# Substitutions in an antibody Fv against THEM4

The target was the acyl-coenzyme A thioesterase THEM4 from Paenibacillaceae.

Target sequence: MDGLESMLAKGKDTFWGFLGCEFISGDGTEVKIALDAKEHHLNSMGIVHGGVLTSLMDQTMGMVATAAKNIDNVVTTNLNVHFLAPMKEGRLIVTAIVLHEAGRSLTLEARIHDSEGILGCISTGTFRVVSR

Starting Fv, numbered sequentially along each chain: VH: EVQLVESGGGLVQPGGSLRLSCAASGYTFNDYSIHWVRQAPGKGLEWIGGIYPDSGRTIFSPKFKGRFTISADTSKNTAYLQMNSLRAEDTAVYYCARLAYGKDGDYWGQGTLVTVSS VL: DIQMTQSPSSLSASVGDRVTITCRASSSNKFLIVHWYQQKPGKAPKLLIYSASNLQSGVPSRFSGSRSGTDFTLTISSLQPEDFATYYCQQGFRGFTFGQGTKVEIK

Predicted structure:
């Protein structure tokens, strides 16, 4: 069975690596990741693109959903995002947690803070185990 | 430089209570969980539980749930372990630790001794 | 709750010997993260190997770790006098669990 190391190595050639994500910590109920946001993550106003922030939270939720179900066949079925404050170039910390598990479904929450601890966005999402 | 410093250990009678503190510095407190681990004299390491300071969410070893609680004060960068209904077998050195993956490494405090004795 | 069964509980070896310590997890998960720690008397544990096989910065290359399924192994390729210590495996999936420890004594 592949461990976390193998999953992260495979991730380097996927959207994970394209974004530049870094794994910080995780278990079956919470995952933290980081992104050092750079010029190519910014929108034309010079703040981090809302699509980047959304992608980070979706990615982190997907990781904790995978850990919670011990299976990698999970997909996003719903994602609701609230952008609370502009987020700048620099280090972003993303946290996702499991709120509820039922059968093949999970409900999750994610948040992004900057390096000063300022909360920039929050989200909820639902994920579902799918057939291969 | 990341530092964790435990305090609040000492002698307490069986049935008593004690609150330990873990003061953190050198990093953004809300970004990492803090965990409590104990070690009885001559024995192995035993995880008690941890806290995620950004949400206040806690996770516990089933053995300690109910008697011990964990909290954090983000304005003071401090985590707490509240221990109630103490027994002689709770005598141990208590560590707090920030556990992280990879280059961030982990950081442990020096430990604080709790002795439960009549 | 995942138990970590560590063996042996103690061993004696000579300087230069190859030493192997094992841990078995009671179940598996893709996020089963296992670390190895060294602890000397009166000190906090020191991280040696993170995530089964990665050497922590500043740790000598004679230490190595590996995983096969739910079996995790710490190896010291050539034991040195400063390696006298107790070693613990630790897993971090849905809580944390330490193995019972292995005391390594130098003959």
């Amino acid at each position: 069975m592949d461990g976390l190391e193998s999953m992260l190595a495979k991730g380097k050639d996927t959207f994970w690596g394209f974004l530049g994500c870094e794994f910080i910590s995780g278990d079956g109920t919470e995952v933290k990741i980081a992104l050092d946001a750079k010029e190519h993550h910014l929108n034309s106003m010079g703040i981090v693109h809302g699509g980047v922030l959304t992608s980070l939270m979706d990615q982190t939720m997907g990781m904790v959903a995978t850990a919670a179900k011990n299976i990698d066949n999970v997909v996003t079925t719903n994602l609701n995002v609230h952008f609370l404050a502009p987020m700048k170039e620099g280090r972003l910390i993303v946290t996702a947690i499991v709120l509820h598990e039922a059968g093949r479904s999970l409900t999750l929450e994610a948040r992004i803070h900057d390096s000063e601890g300022i909360l920039g966005c929050i989200s909820t999402g639902t994920f579902r185990v799918v057939s291969r | 430089e990341v530092q964790l410093v435990e305090s609040g250990g000492g002698l307490v009678q069986p049935g008593g209570s004690l609150r330990l503190s873990c003061a953190a510095s050198g990093y953004t407190f809300n970004d990492y969980s803090i965990h409590w681990v104990r070690q009885a004299p001559g024995k192995g390491l035993e995880w008690i539980g941890g806290i995620y300071p950004d949400s206040g969410r806690t996770i516990f070893s089933p053995k300690f749930k109910g008697r011990f609680t964990i909290s954090a004060d983000t304005s003071k960068n401090t985590a707490y372990l509240q221990m109630n209904s103490l027994r002689a077998e709770d005598t141990a050195v208590y560590y707090c630790a920030r556990l992280a993956y990879g280059k961030d490494g982990d950081y442990w405090g020096q430990g604080t001794l709790v002795t439960v004795s009549s | 709750d995942i138990q970590m069964t560590q063996s042996p509980s103690s061993l004696s070896a000579s300087v230069g010997d190859r030493v192997t310590i094992t841990c078995r997890a009671s179940s598996s998960n893709k996020f089963l993260i296992v670390h190895w720690y060294q602890q000397k008397p009166g000190k906090a544990p020191k991280l040696l190997i993170y995530s089964a096989s990665n050497l922590q910065s500043g740790v000598p290359s004679r230490f190595s770790g590996s995983r096969s399924g739910t079996d995790f192994t710490l190896t010291i390729s050539s034991l040195q006098p400063e390696d006298f210590a107790t070693y613990y495996c630790q897993q971090g999936f849905r809580g944390f669990t330490f193995g019972q420890g292995t005391k390594v004594e130098i003959k």

Every structure and outcome described here came from computational prediction, and none was measured in an experiment.

## Trial 1

Heavy-chain S33A was combined with light-chain I33L and F96Y. Of the original residues, only light-chain I33 in CDR-L1 had a steady partner, target L4. The result was a predicted loss, and the starting design remained the running best. The variant could not be placed reliably on the target, so its contacts offered no explanation.

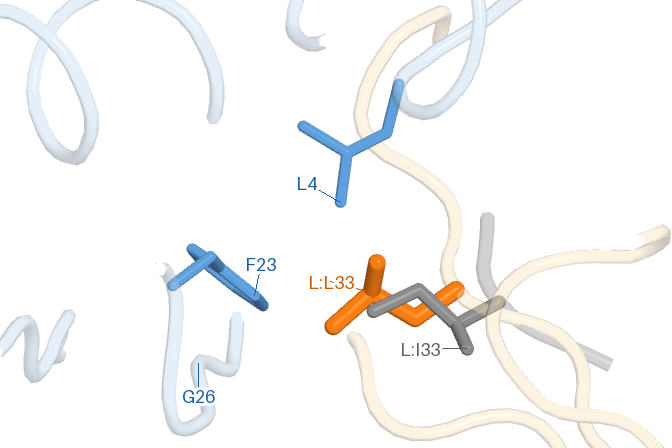
Light-chain I33L is shown with target L4, F23 and G26, the old side chain in gray, the new one in orange and the target residues in blue. Here and below, any dashes link polar atoms that lie close in one sampled model; the text follows the consensus of the predictions, so the two can differ.

## Trial 2

Heavy-chain S33T and Y52F came with light-chain Q56E. Heavy-chain Y52 in CDR-H2 had hydrogen-bonded to target D27 and rested against E30, while the other two had no consistent contact. A predicted loss followed, and the set was dropped. The pose was uncertain. Removing the tyrosine hydroxyl may have cost the bond to D27, but that substitution was not isolated.

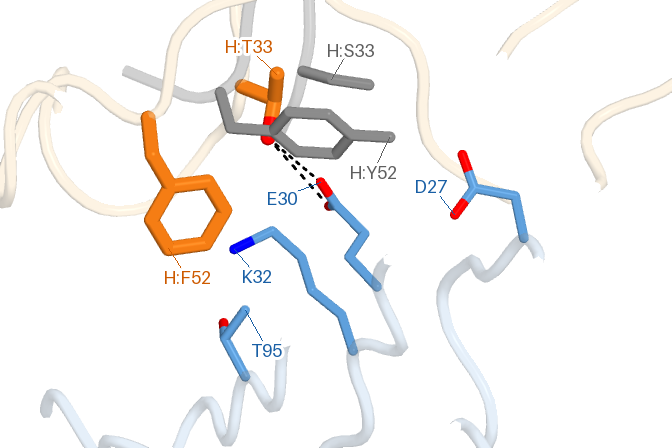
Heavy-chain Y52F and S33T are shown with target D27, E30, K32 and T95.

## Trial 3

Heavy-chain D54S and light-chain N29S shortened two polar side chains. The CDR-H2 aspartate had formed a salt bridge with target K32, close to the like-charged E30. The CDR-L1 asparagine had hydrogen-bonded to target N70 and the backbone of A67. Together they gave a predicted loss and were discarded. No dependable pose emerged; serine may have been too short to preserve the bonds at either site.

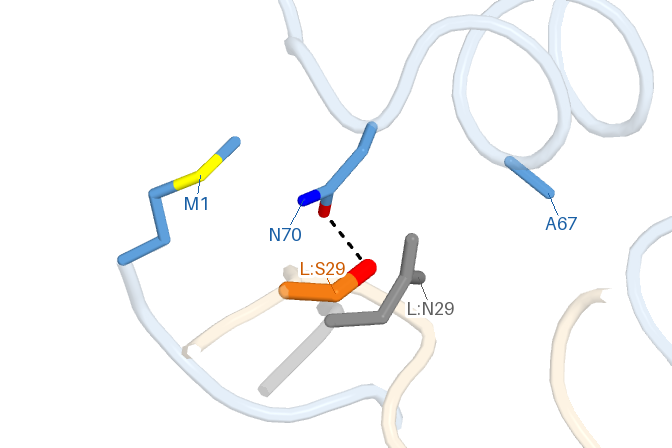
Light-chain N29S is shown with target M1, A67 and N70.

## Trial 4

Light-chain S51A removed the hydroxyl from a CDR-L2 serine that had lain against target E5 and hydrogen-bonded to it. This was a predicted gain and became the running best.

Alanine still packed against E5. Elsewhere, heavy-chain D54 no longer sat near the like charge of target E30, and light-chain R94 lost its salt bridge to target E101. The serine's hydrogen bond was apparently dispensable, perhaps because it did not repay the cost of stripping water from two polar groups.

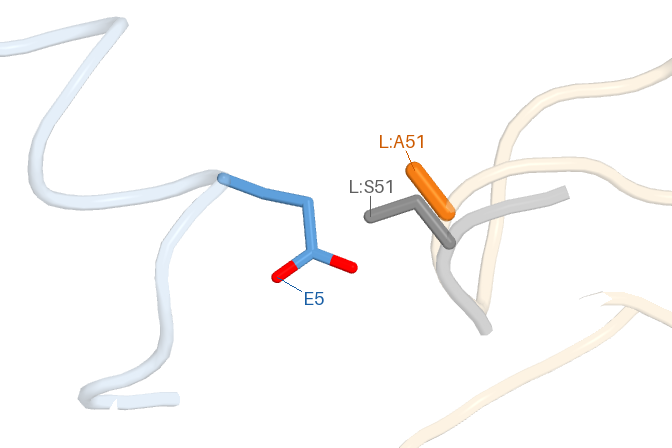
Light-chain S51A is shown with target E5.

## Trial 5

The light chain received A51S, N54K and F96H. In CDR-L2, A51 had packed against target E5 and N54 had grazed it, while F96 in CDR-L3 had no stable partner. The predicted loss was large, and nothing was kept. Without a trustworthy pose the cause stayed open, although reversing the previous gain probably contributed.

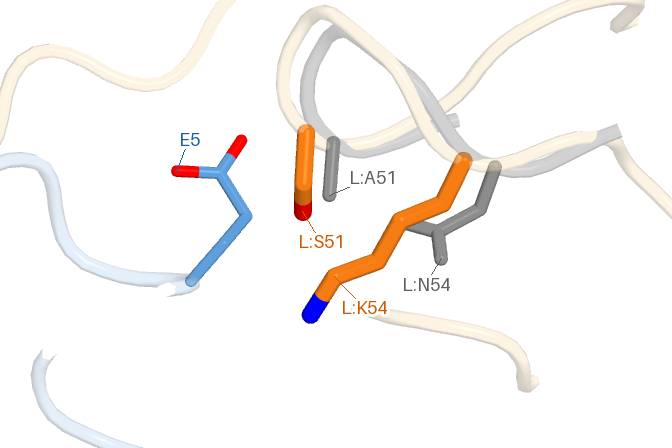
Light-chain N54K and A51S are shown with target E5, with the variant laid onto the earlier design's pose.

## Trial 6

Heavy-chain D54S and Y101S accompanied light-chain A51S. Heavy-chain Y101 in CDR-H3 had leaned on target L4, L8 and F23 and shared a backbone hydrogen bond with I24. The aspartate had paired with target K32, and the alanine had touched E5. The combination was set aside as a predicted loss. Its placement was unresolved, and losing the aromatic ring, losing the charge or restoring the light-chain hydroxyl could each have mattered.

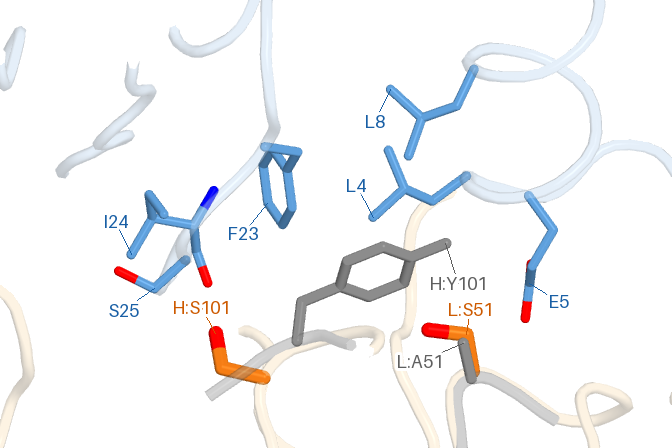
Heavy-chain Y101S and light-chain A51S are overlaid on the earlier design's pose, with target L4, E5, L8, F23 and I24.

## Trial 7

Heavy-chain Y52F was paired with light-chain F93K. The tyrosine had contacted target D27 and E30, and the CDR-L3 phenylalanine had covered target D27, G28 and A67. A large predicted loss left the running best unchanged. There was no reliable structure to inspect. Lysine might seem suited to an acidic neighbor, but it may have been a poor replacement for a flat ring against this loop.

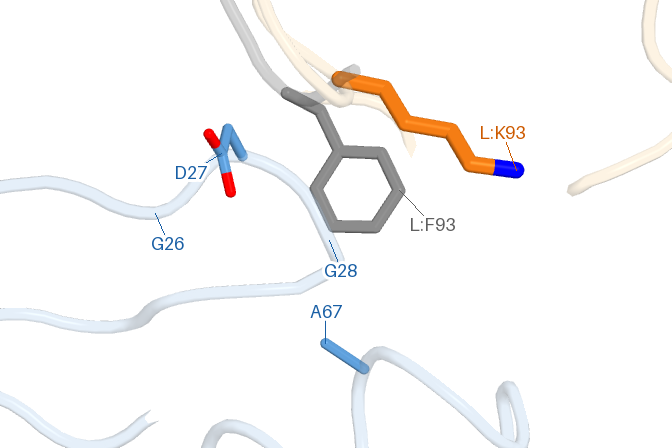
Light-chain F93K is overlaid on the earlier design's pose, with target G26, D27, G28 and A67.

## Trial 8

Heavy-chain R57K changed a single CDR-H2 residue that had formed a salt bridge with target E30. It produced a predicted loss, so arginine stayed. The variant had no well-defined pose. Positive charge alone was evidently insufficient, which suggested a need for arginine's longer reach or its broad, hydrogen-bonding guanidinium group.

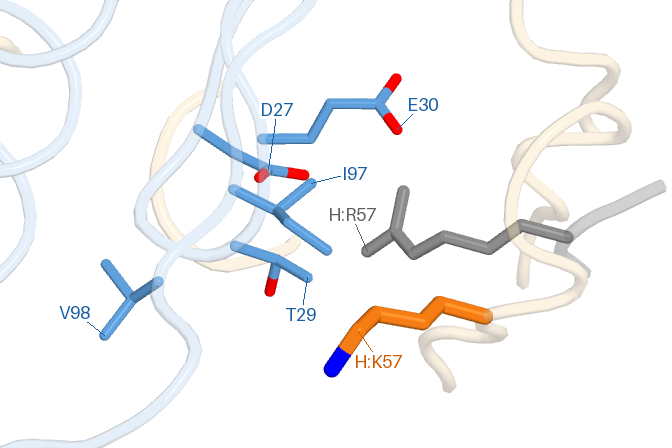
Heavy-chain R57K is shown with target D27, T29, E30, I97 and V98.

## Trial 9

Heavy-chain S55R came with light-chain I33L and F96H. The CDR-H2 serine had only brushed target R111, the isoleucine had rested on L4 and F23, and the phenylalanine had made no lasting contact. All three were carried forward after a predicted gain.

Heavy-chain R55 formed salt bridges with target E30 and E109, hydrogen-bonded to T95 and lay against I97 and the like-charged R111. Light-chain L33 kept the contact with target L4, and light-chain H96 just reached target D27. Heavy-chain D54 lost its bridge to target K32, and heavy-chain Y101 left target L4 and L8. The arginine's new network was the likeliest cause, though it was never tested alone. Both light-chain substitutions had appeared in losing sets, a reminder that a group's outcome need not describe each member.

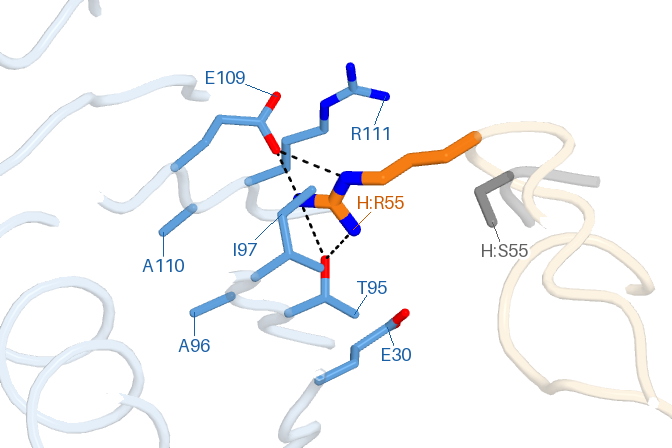
Heavy-chain S55R is shown with target E30, T95, I97, E109 and R111.

## Trial 10

The heavy chain took S33D in CDR-H1 and I59A in CDR-H2. The serine had lacked a steady partner, and the isoleucine had skimmed target D27. A predicted gain made this the running best.

The new aspartate lightly touched target S25 and K32, while the alanine had no regular contact. Heavy-chain D54 gained a salt bridge to target R111 and a hydrogen bond to H113, and heavy-chain R57 paired with target D27. The benefit could have come from an acid near K32 or from a resettled CDR-H2.

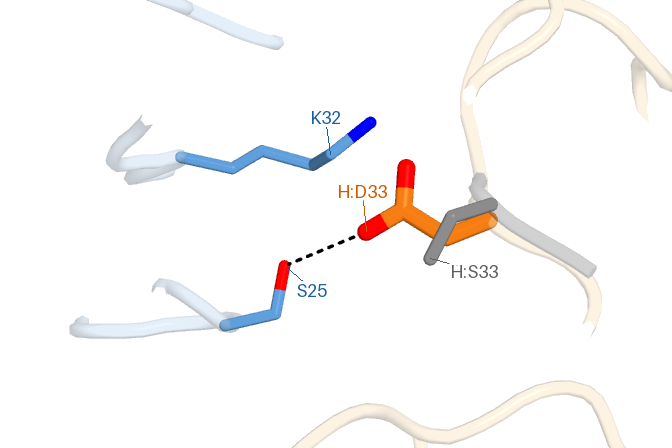
Heavy-chain S33D is shown with target S25 and K32.

## Trial 11

Heavy-chain A59I and light-chain A51S restored two starting residues. The heavy-chain alanine had no steady contact, while the light-chain one had sat at the edge of target L4, E5 and L8. The pair brought a large predicted loss and was rejected.

The isoleucine packed against target D27, the serine grazed E5 and F23, and light-chain framework residue R67 lost its packing against target E5. Trial 4 made the serine the stronger suspect, without clearing the isoleucine.

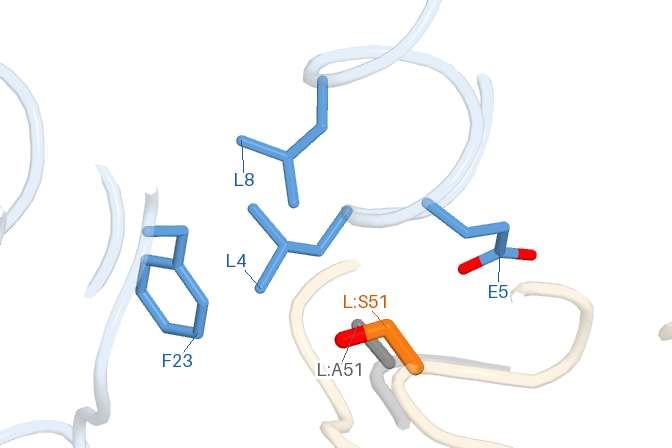
Light-chain A51S is shown with target L4, E5, L8 and F23.

## Trial 12

Heavy-chain A59I was tried with heavy-chain D106S in CDR-H3 and light-chain G95P in CDR-L3. None of the old residues had consistently touched the target. The outcome was a predicted gain, and all three entered the running best.

The new residues made no steady contacts either, but the pose shifted. Heavy-chain Y101 met target K32, the heavy-chain K103 backbone hydrogen-bonded to target E22, and light-chain N29 bonded to the backbone of target A67. Heavy-chain D31 and Y32 gave up contacts. The effect was presumably indirect, perhaps through proline stiffening its loop or the removal of a negative charge from CDR-H3.

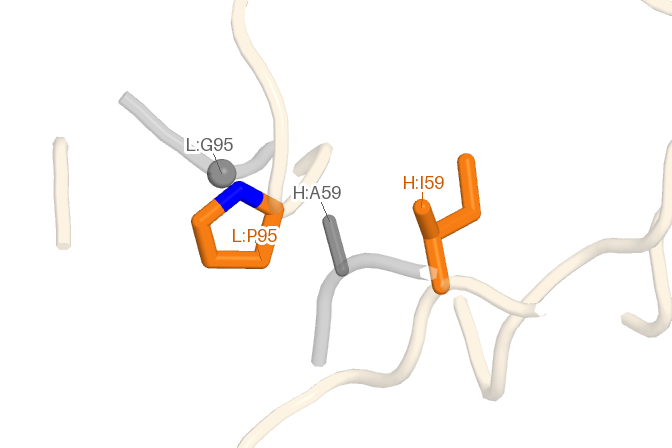
Heavy-chain A59I and light-chain G95P are shown, with no target residue close enough to be drawn.

## Trial 13

Heavy-chain G102I joined light-chain N29D and L33F. The CDR-H3 glycine had lightly contacted target E22, F23 and I24, the asparagine had engaged A67 and N70, and the leucine had nestled against L4, E5 and F23. This set suffered a large predicted loss and was dropped.

The Fv adopted a different pose in which none of the three held a contact. Added bulk may not have fitted, and aspartate lacked the amide that could donate a hydrogen bond to the target backbone.

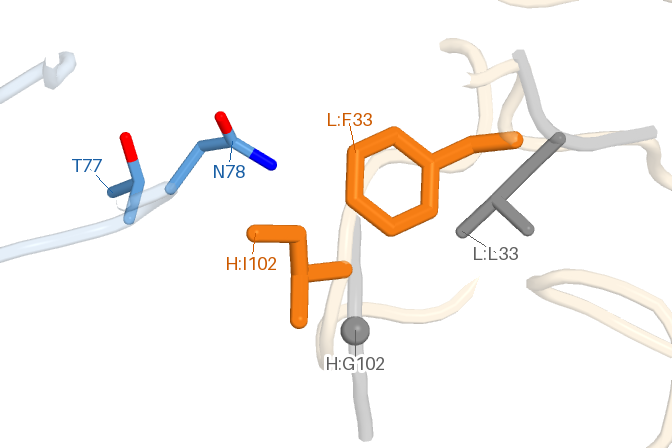
Heavy-chain G102I and light-chain L33F are shown with target T77 and N78, with the old binder laid onto the new pose.

## Trial 14

Heavy-chain D104G removed a CDR-H3 side chain that by now formed a salt bridge with target R91. On its own it caused a large predicted loss, and aspartate was retained.

Glycine made no stable contact, heavy-chain Y101 left target K32, and light-chain F31 traded target F23 and G26 for M7 and T66. The salt bridge had probably helped hold the pose, although glycine's flexibility may also have loosened the loop.

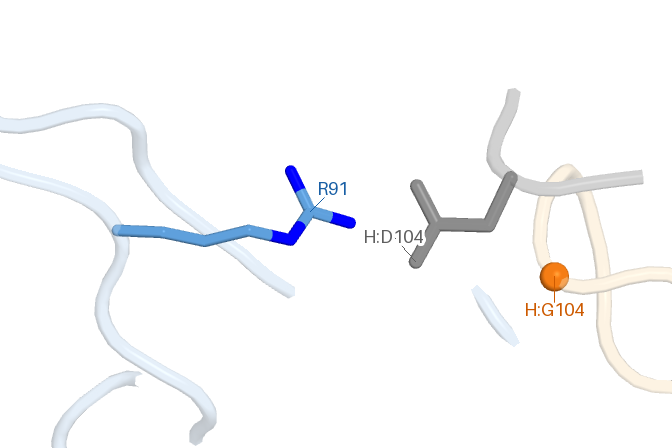
Heavy-chain D104G is shown with target R91.

## Trial 15

Heavy-chain D104S was combined with light-chain N29E and F31Y. The aspartate had paired with target R91, and the asparagine had contacted A67 and N70. The CDR-L1 phenylalanine had occupied a nonpolar patch of target L4, F23, G26, V31, M63 and A67. The running best stood, as the variant showed a large predicted loss.

In a shifted pose, serine hydrogen-bonded to target E22 and R91, and glutamate scarcely reached N70. Tyrosine kept target L4 but moved toward T66, N70, I71 and D72. Its hydroxyl may have suited the nonpolar patch poorly, and the new hydrogen bonds apparently did not make up for what was lost.

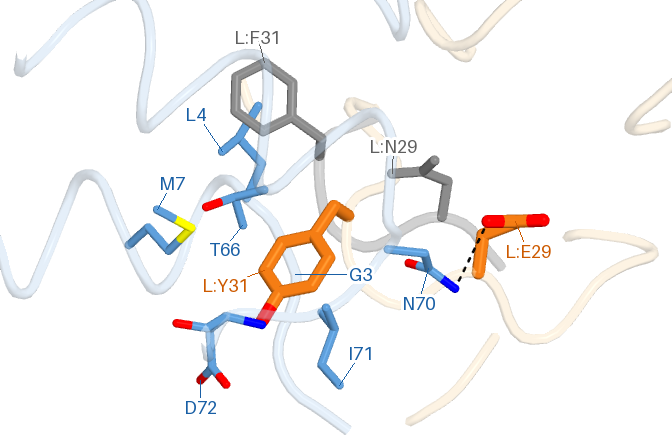
Light-chain F31Y and N29E are shown with target G3, L4, M7, T66, N70, I71 and D72.

## Trial 16

Light-chain K30H and R94I replaced two basic residues. The CDR-L1 lysine had lain along target D2 and G3, with its backbone bonded to L4 and N70. The CDR-L3 arginine had formed salt bridges with target D27 and E30 and a hydrogen bond with T29. Neither substitution survived the large predicted loss. The pose could not be established, but isoleucine's inability to supply that polar network was a plausible cause.

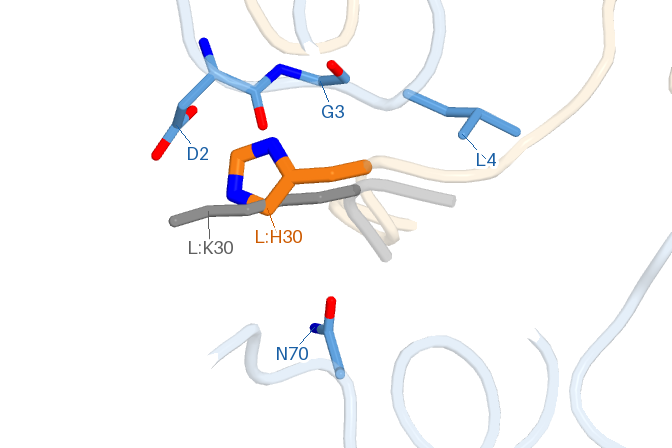
Light-chain K30H is overlaid on the earlier design's pose, with target D2, G3, L4 and N70.

## Trial 17

Heavy-chain R57K was paired with light-chain F93Q. The arginine had by then only a glancing contact with target E30, and the phenylalanine had rested on G26 and D27. The predicted loss was large, and the running best held.

Lysine found no steady partner, glutamine only brushed target G26 and D27, and light-chain N29 lost its hold on target A67 and N70. Removing the ring probably weakened the packing, but R57K had already lost alone in trial 8 and may have shared the blame.

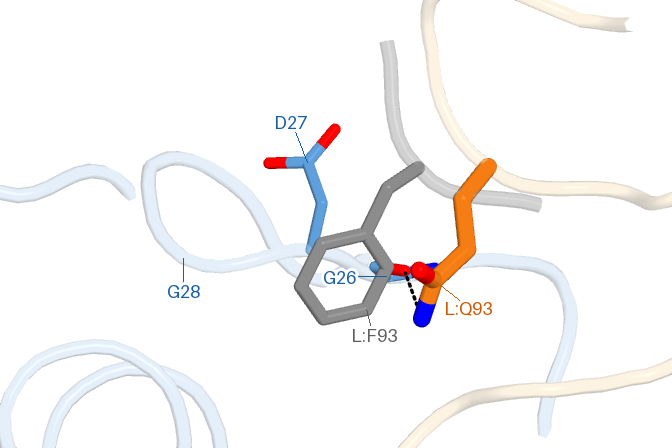
Light-chain F93Q is shown with target G26, D27 and G28.

## What the predictions favored

The overall best was the design from trial 12, a large predicted gain over the start with a confidently modelled interface. It carried heavy-chain S33D, S55R and D106S and light-chain I33L, S51A, G95P and F96H.

Final sequence: VH: EVQLVESGGGLVQPGGSLRLSCAASGYTFNDYDIHWVRQAPGKGLEWIGGIYPDRGRTIFSPKFKGRFTISADTSKNTAYLQMNSLRAEDTAVYYCARLAYGKDGSYWGQGTLVTVSS VL: DIQMTQSPSSLSASVGDRVTITCRASSSNKFLLVHWYQQKPGKAPKLLIYAASNLQSGVPSRFSGSRSGTDFTLTISSLQPEDFATYYCQQGFRPHTFGQGTKVEIK

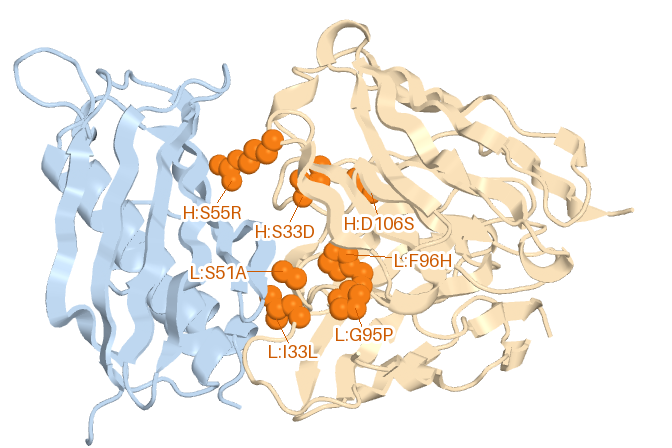
The whole final complex is shown with the target in pale blue, the binder in pale orange and the side chains that differ from the start as orange spheres.

The predictions favored nonpolar light-chain packing: F31 in the patch around target L4, F23 and M63, L33 beside it, and F93 against target G26 and D27. Light-chain N29 and the K30 backbone added hydrogen bonds around target L4, A67 and N70.

Around that packing they favored complementary charges, with heavy-chain D104 facing target R91, heavy-chain K103 facing target D36, light-chain R94 facing target D27 and E30, and light-chain R67 facing target E5. Heavy-chain R55 arrived with a gain, but its salt bridges were absent from the final pose.

The clearest preferences came from single substitutions: alanine over serine at light-chain 51, arginine over lysine at heavy-chain 57, and aspartate over glycine at heavy-chain 104. More tentatively, since the evidence came from combinations, the predictions favored avoiding polar replacements for light-chain F31 and F93, acids at light-chain 29, loss of the arginine at light-chain 94, and extra bulk at light-chain 33 or heavy-chain 102.